# Editing a minibinder against a nitrite reductase subunit

The target is the nitrite reductase (NADH) small subunit from Actinomycetes.

Target sequence: MTVIDSRPVASHSTDRWVPAARLDFLVPGRGAAVLLPNGRQVAVFRLSDDSVYAVDNIDPFGCAAVMSRGLVGDRAGEPTVASPLLKQVFSLVDGRCLDEPTVILDTYEVRVRDGLIAVADRPRTSGTEYSTP

Starting binder: GGSYTGVYAGKDAKGDLRVAYELASDKYDDEYEKKIDKLFDDAIKDALKIAEKNDLKIISFKRANIDKELFEELKKKNPKYEPRAFIPFRFRKR

A model of the two together, with the target as the first chain:
Amino acid sequence: MTVIDSRPVASHSTDRWVPAARLDFLVPGRGAAVLLPNGRQVAVFRLSDDSVYAVDNIDPFGCAAVMSRGLVGDRAGEPTVASPLLKQVFSLVDGRCLDEPTVILDTYEVRVRDGLIAVADRPRTSGTEYSTP
Amino acid sequence: GGSYTGVYAGKDAKGDLRVAYELASDKYDDEYEKKIDKLFDDAIKDALKIAEKNDLKIISFKRANIDKELFEELKKKNPKYEPRAFIPFRFRKR
């Protein structure tokens, strides 16, 4: 039953969860690309502590779908991924580019249930086109 | 608590102006949550001024921050982890 009870606030109830991969298919410290039904391509990473993060697979600087091949790292306890082509480092947590703060890589909610990774079908924060009068 | 705001500006490879607004704090508390809301409101107002003064339009912006649940997981792994929020805007000539 798909009843919407919290009408004015779309908290967590409207996201679709897309099955992406089994956790044990990912090598810790490695990523995989997942194609969502809406055409978005998401890079999913498993860290050494089995936490899972998901970001846009498109490198915003090179406009190429390469982030799943990025180098996972850490800065002061914050997990990161570096683009394999352009060296820019992004937080896996909030998507900010550490070397260019005006650039954000979209992030996606991820959950793991019974060893299955699922990804939300929309980013945590969608880009919004905003026009001035 | 101890917090600060920052503003960053630059041009991307297409020549579009980008401006990002940052809030950083040493704590994730009710005061921080209020400051995120204020940052967003102030950033929008400032970005609109920039657009008007320079004959630009805002073509996109995003909020990049984490919820408290994720922050607390990260803090357990790194007691020195500090929460932050970013709001980047992208501008283009009219």

All structures and effects on binding here are computed, not measured, and reflect how a structure prediction model judges the interface.

## Trial 1: A64K/R94I

The starting binder is the first incumbent, the design to beat. It cannot be placed reliably on the target, so its strand residue A64 and loop residue R94 have no known partners. Does A64K/R94I affect binding?

It seems to: predicted binding weakens. The placement stays uncertain, so contacts cannot say why.

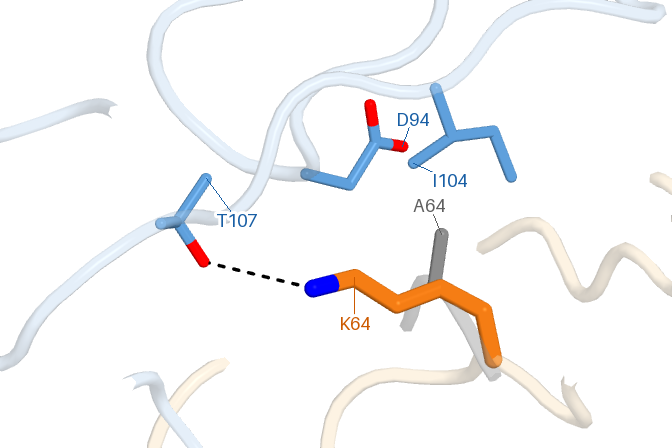
A64K near target D94, I104 and T107, with the old side chain gray, the new one orange and target residues blue. The close-ups each come from a single predicted structure, whose polar contacts are dashed; the text goes by what most predictions agree on, which may be fewer bonds.

## Trial 2: A51Q/R63V/K77W

The binder's A51 and K77 lie in its two helices and R63 in its third strand, all without reliable contacts. Would A51Q/R63V/K77W make it a poorer binder?

Yes, a poorer one is predicted. Again no dependable complex emerges to explain it.

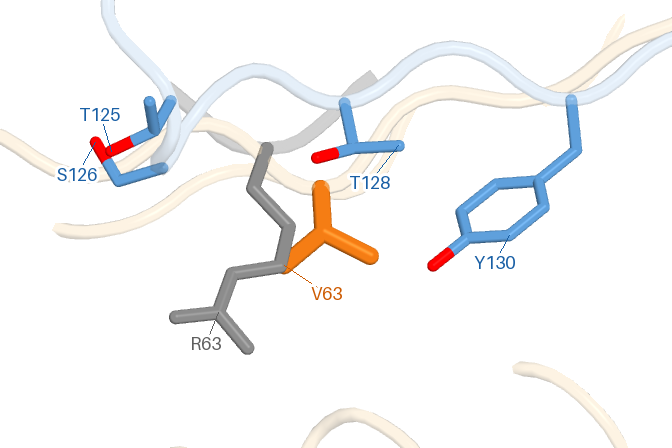
R63V near target T125, S126, T128 and Y130.

## Trial 3: V7T/P88A

V7 is in the binder's first strand and P88 in its fourth, neither with an established partner. Where does V7T/P88A stand relative to the incumbent?

Far ahead in predicted binding, and it becomes the incumbent. A defined complex appears, with binder A88 against target T102 and I104, while binder T7 makes no lasting contact. Replacing proline restores a backbone NH and may regularize the strand, though the two edits are not tested apart.

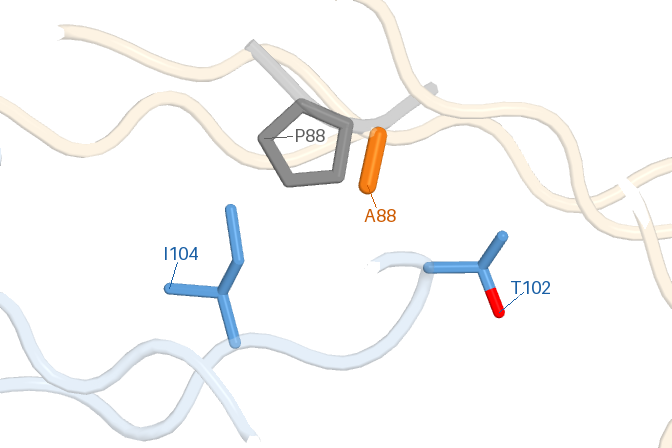
P88A with target T102 and I104.

## Trial 4: L70E

L70, in the binder's second helix, only grazes target V93 and R124. Is the L70E variant predicted to bind more weakly or more strongly?

Probably neither; the predictions are roughly equal, and the incumbent stays. The glutamate forms a salt bridge with target R124, but exposed charges already interact well with water, so pairing them may gain little.

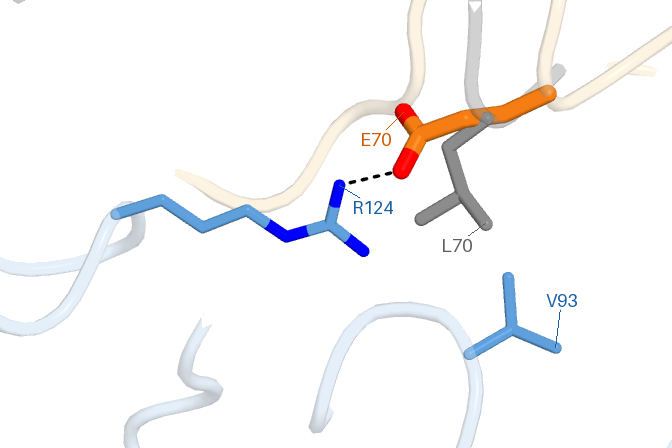
L70E with target V93 and R124.

## Trial 5: D67E/F86D/A88T

The binder's loop residue D67 lies near the like-charged target E109. In its fourth strand, F86 rests on target R96, and A88 on target T102 and I104. Would D67E/F86D/A88T give a better binder?

No, a far worse one is predicted, with no reliable placement. Losing the aromatic ring or crowding the alanine's site with a branched side chain could each be responsible.

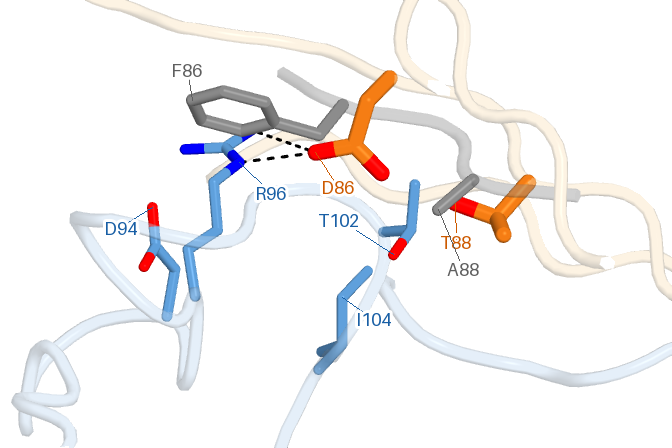
F86D and A88T with target D94, R96, T102 and I104.

## Trial 6: A88E

Binder A88 sets its methyl group against target T102 and I104. Does A88E alone affect binding?

It appears to: predicted binding weakens sharply, and the complex is no longer well defined. This snug, partly nonpolar site probably cannot accommodate a long, charged side chain.

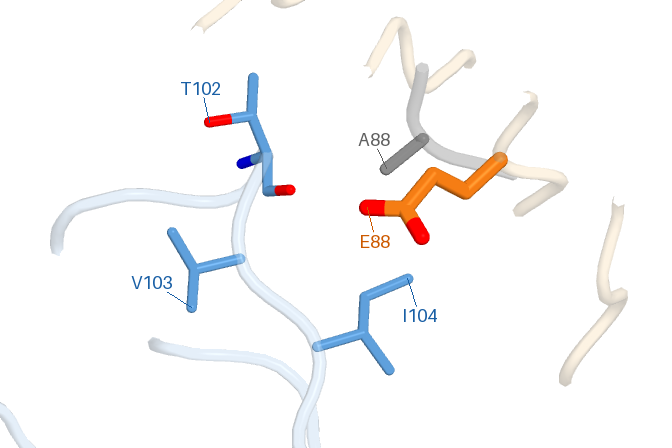
A88E with target T102, V103 and I104.

## Trial 7: A64E

A64, in the binder's third strand, also leans on target I104. Would A64E make the binder poorer?

Yes, much poorer by prediction. The glutamate merely brushes target D94, I104, T107 and T125, and binder K62 loses its packing against target D106. Extra bulk and a negative charge beside target D94 likely push the surfaces apart.

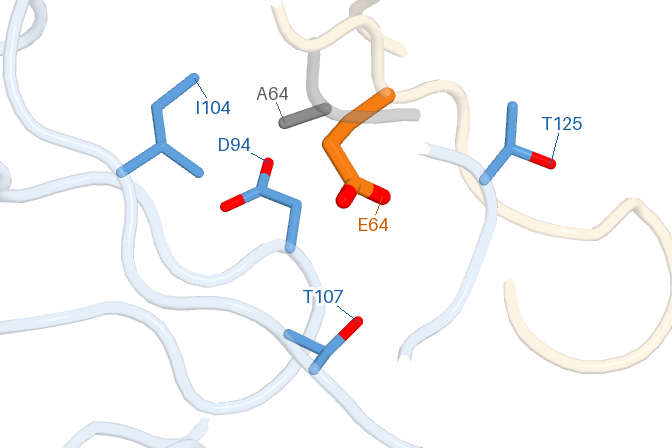
A64E with target D94, I104, T107 and T125.

## Trial 8: N65R/E82K/F86L

In the binder's loops, N65 skims target R124 and S126, and E82 has no regular partner. Its F86 lies against target R96. Where does N65R/E82K/F86L stand?

Ahead in predicted binding, and all three edits carry forward. Binder R65 reaches target P8, K82 stays unpartnered, and L86 touches both R96 and I104 on the target. Binder I66 loses target V93. Leucine may fit better than the flat ring, and added positive charge may suit the target's acidic residues, but no single edit can take the credit.

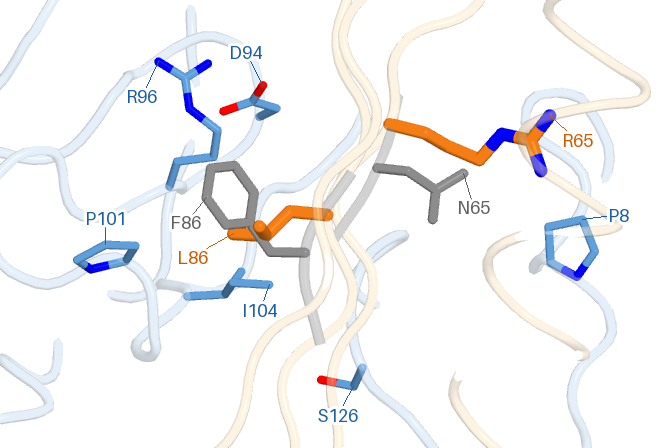
F86L and N65R with target P8, D94, R96, P101, I104 and S126.

## Trial 9: L70E

In the new incumbent, binder L70 sits against target V93. Would the L70E variant be expected to bind more weakly or more strongly here?

More strongly, according to the prediction, and it becomes the incumbent. The glutamate keeps the contact with target V93 while forming a salt bridge to target R124. Binder I66 regains target V93, although binder L86 leaves target I104. Unlike in trial 4, the glutamate provides both packing and charge pairing, which may explain why the same edit now helps.

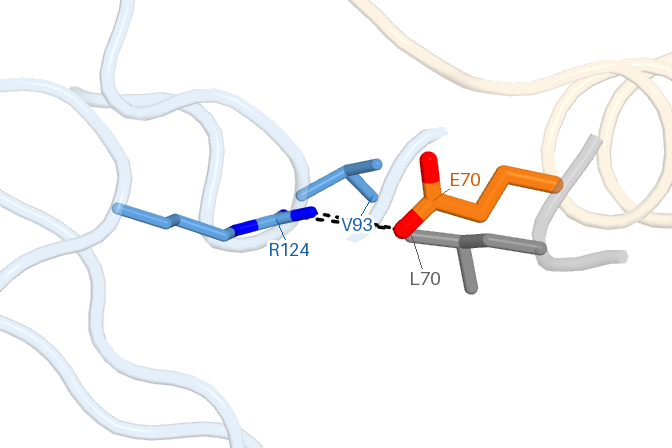
L70E with target V93 and R124.

## Trial 10: V19L/E70S

V19, in the binder's second strand, lightly touches target T102, while binder E70 engages target V93 and R124. Would V19L/E70S give a better binder?

No, an equivalent one is predicted, so the incumbent stays. Binder L19 still only grazes target T102, and the serine only grazes target V93. The contacts do not explain why losing the salt bridge costs so little, but it seems dispensable in this combination.

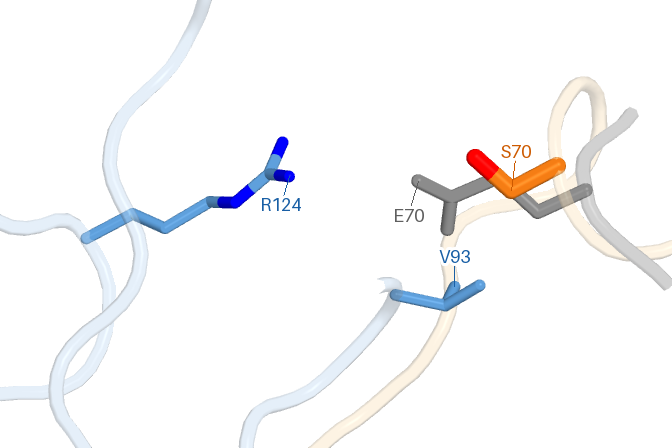
E70S with target V93 and R124.

## Trial 11: R63S/R84K/L86F

Binder R63 shares a backbone hydrogen bond with target T125. Binder R84 lies against target R96 despite their like charges, and binder L86 touches target R96 and P101. Does R63S/R84K/L86F affect binding?

It seems to: predicted binding falls steeply. The serine bonds to target S126 instead, and the lysine forms a salt bridge with target E78 while staying near R96. The phenylalanine keeps only target R96, and binder F61 loses target Y130. The shifted backbone pairing and lost packing may outweigh the new polar contacts.

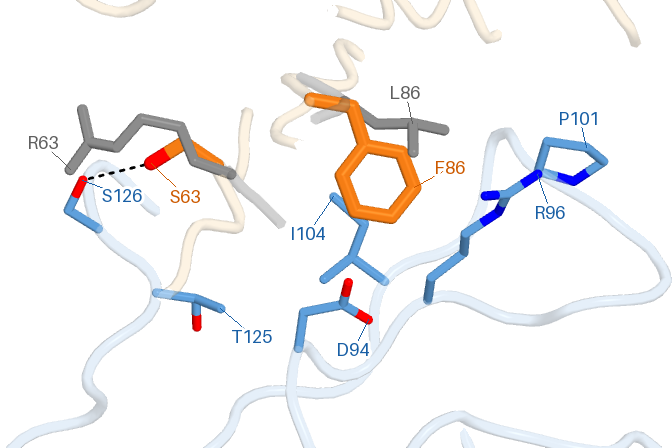
R63S and L86F with target D94, R96, P101, I104, T125 and S126.

## Trial 12: L48Q/D67T

L48, in the binder's first helix, just reaches target Y130, and binder D67 now has no consistent partner. Would L48Q/D67T make the binder poorer?

No, it is predicted to be better, and it becomes the incumbent. The glutamine hydrogen-bonds to target Y130, the threonine makes no lasting contact, and binder I66 again leaves target V93. The new bond may help, as may removing a negative charge; the trial cannot separate them.

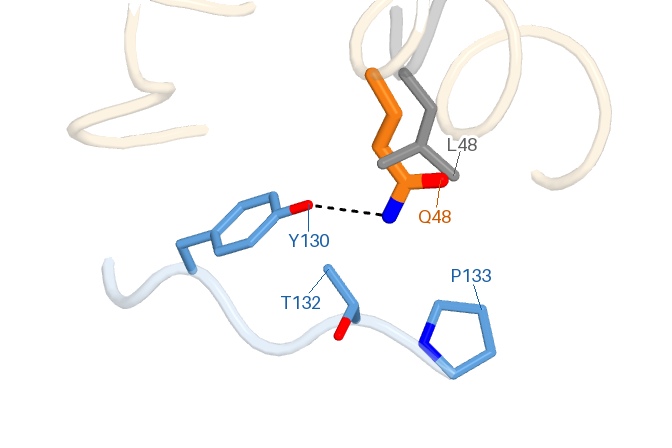
L48Q with target Y130, T132 and P133.

## Trial 13: E70R

Binder E70 still rests on target V93 and pairs with target R124. Where does E70R stand relative to the incumbent?

Far behind, as modelled. The arginine lies against target Y53 and hydrogen-bonds to the backbone of target V93. Elsewhere, binder F61 loses its backbone bond to target G127, and binder K77 loses target G77. Since serine was tolerated alongside V19L, the cost probably comes from placing a long, positive side chain near target R124, more than from losing the bridge.

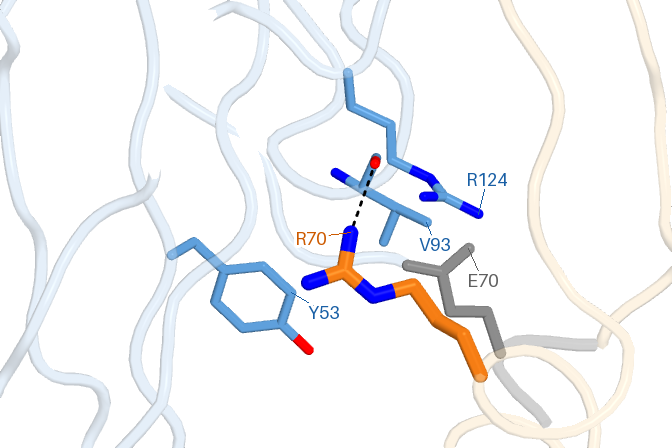
E70R with target Y53, V93 and R124.

## Trial 14: A64S

Binder A64 now nestles against target D94 and I104. Is the A64S variant predicted to bind more weakly or more strongly?

More weakly, the prediction suggests. Serine keeps target I104 and hydrogen-bonds to the backbone of target D94, but binder N78 loses its bond to the backbone of target A76. Even a hydroxyl may disturb this close fit, or cost more to strip of water than its bond repays.

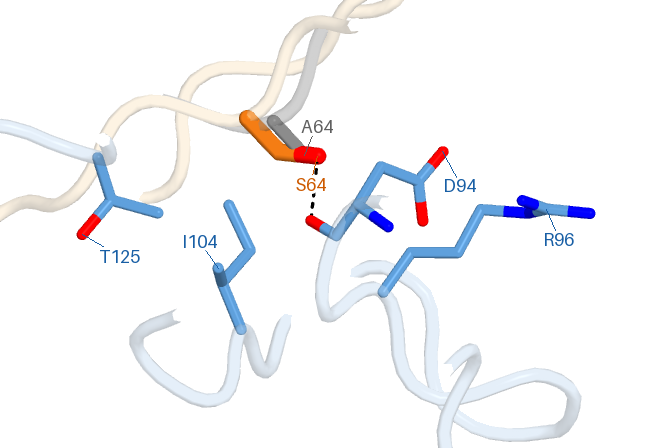
A64S with target D94, R96, I104 and T125.

## Trial 15: Q48E/I58P

Binder Q48 hydrogen-bonds to target Y130, and I58, in the binder's third strand, rests on the same tyrosine. Would Q48E/I58P give a better binder?

No, the two are predicted to be about equal, and the incumbent stays. The glutamate has no steady partner, while proline keeps the tyrosine contact. Binder F61 trades its packing and backbone bond at target G127 for contact with target T128. This stretch of the target seems adaptable, and the glutamine's bond appears optional.

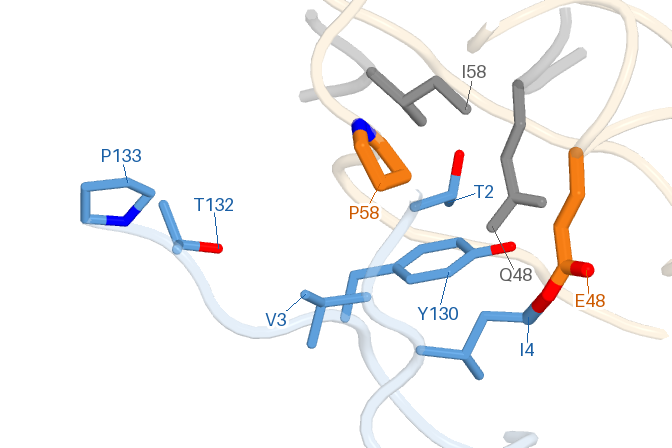
I58P and Q48E with target T2, V3, I4, Y130, T132 and P133.

## Trial 16: Y81I/A88P

The binder's loop residue Y81 brushes target E78 and R96, and its A88 sits against target T102 and I104. Does Y81I/A88P affect binding?

It seems to: predicted binding drops greatly, and the binder cannot be placed with confidence. This mirrors trial 3 and suggests that proline disrupts the strand, although Y81I may contribute.

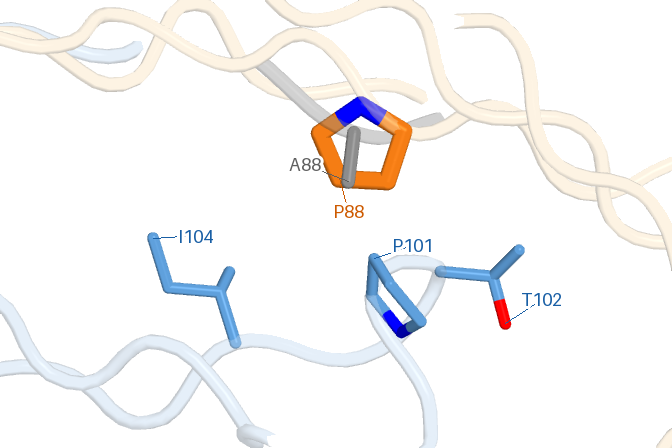
A88P with target P101, T102 and I104.

## Trial 17: E70V/N78L/L86Y

Binder E70 contacts target V93 and R124, the binder's loop residue N78 bonds to the backbone of target A76, and binder L86 touches target R96 and P101. Would E70V/N78L/L86Y make the binder poorer?

Yes, a far poorer binder is expected, with no dependable placement. Valine cannot form the salt bridge, leucine's side chain cannot hydrogen-bond, and tyrosine may be too bulky. Their shares of the loss are unknown.

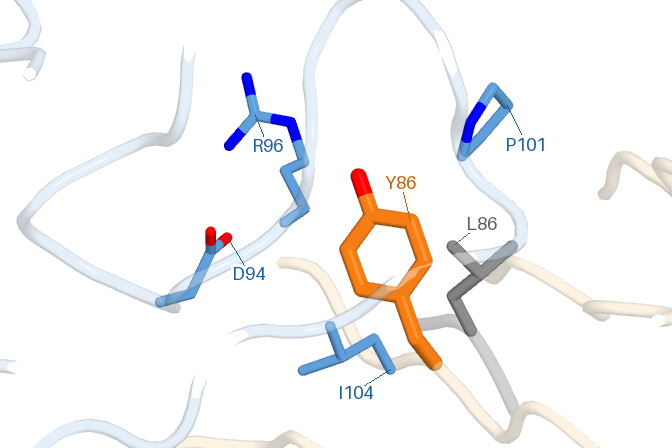
L86Y with target D94, R96, P101 and I104.

## Trial 18: A64G/K77R

Binder A64 touches target D94 and I104, and K77, in the binder's second helix, lies against target G77. Where does A64G/K77R stand?

Far behind in predicted binding. Glycine only skims target D94, I104 and T125. The arginine finds a salt bridge with target D49 and contacts target S51, while binder L86 loses target P101. Removing the methyl may loosen the fit, or the arginine may pull the binder out of position.

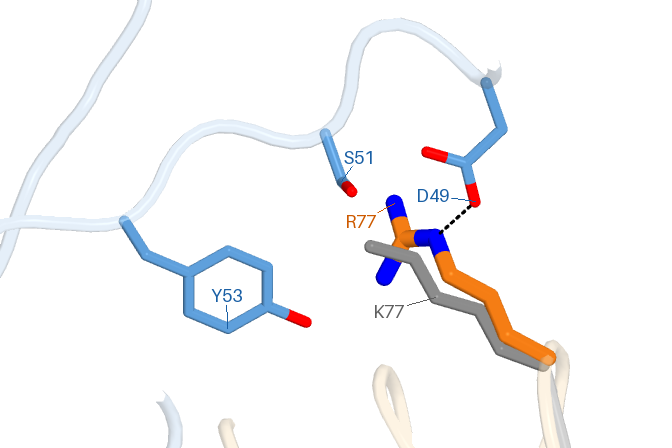
K77R with target D49, S51 and Y53, the old binder laid onto the new pose.

## The overall best design

The best design comes from trial 12 and carries V7T/L48Q/N65R/D67T/L70E/E82K/F86L/P88A. It is predicted to bind far better than the start, with a confidently modelled interface.

Final binder: GGSYTGTYAGKDAKGDLRVAYELASDKYDDEYEKKIDKLFDDAIKDAQKIAEKNDLKIISFKRARITKEEFEELKKKNPKYKPRALIAFRFRKR

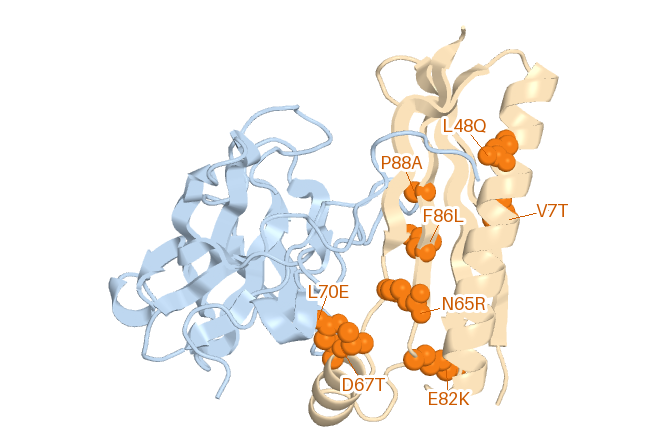
The whole final complex, with the target pale blue, the binder pale orange and side chains that differ from the start as orange spheres.

## What this target wants from a binder

The predictions favor alanine at binder positions 64 and 88, flanking target I104 and also touching target D94 and T102, respectively. Every variant that replaces either alanine fares worse, including the single changes to glutamate at both sites and to serine at 64.

Around this center, the favored design sets binder L86 against target R96 and P101, and binder K62 in a salt bridge with target D106. Binder F61 and R63 pair through their backbones with target G127 and T125, while binder L74, K77 and N78 meet target A76 through E78. Leucine looks preferable to an aromatic ring at binder 86, though that comparison always involves other edits.

At binder 70, the predictions favor glutamate when it can both touch target V93 and pair with target R124, though serine seems tolerable. Binder positions 48 and 58, beside target Y130, appear more forgiving.

Above all, the predictions argue against arginine at binder 70, bulk or charge at 64 and 88, and probably proline at 88. A new hydrogen bond or salt bridge does not appear to repay disturbing the close fit elsewhere.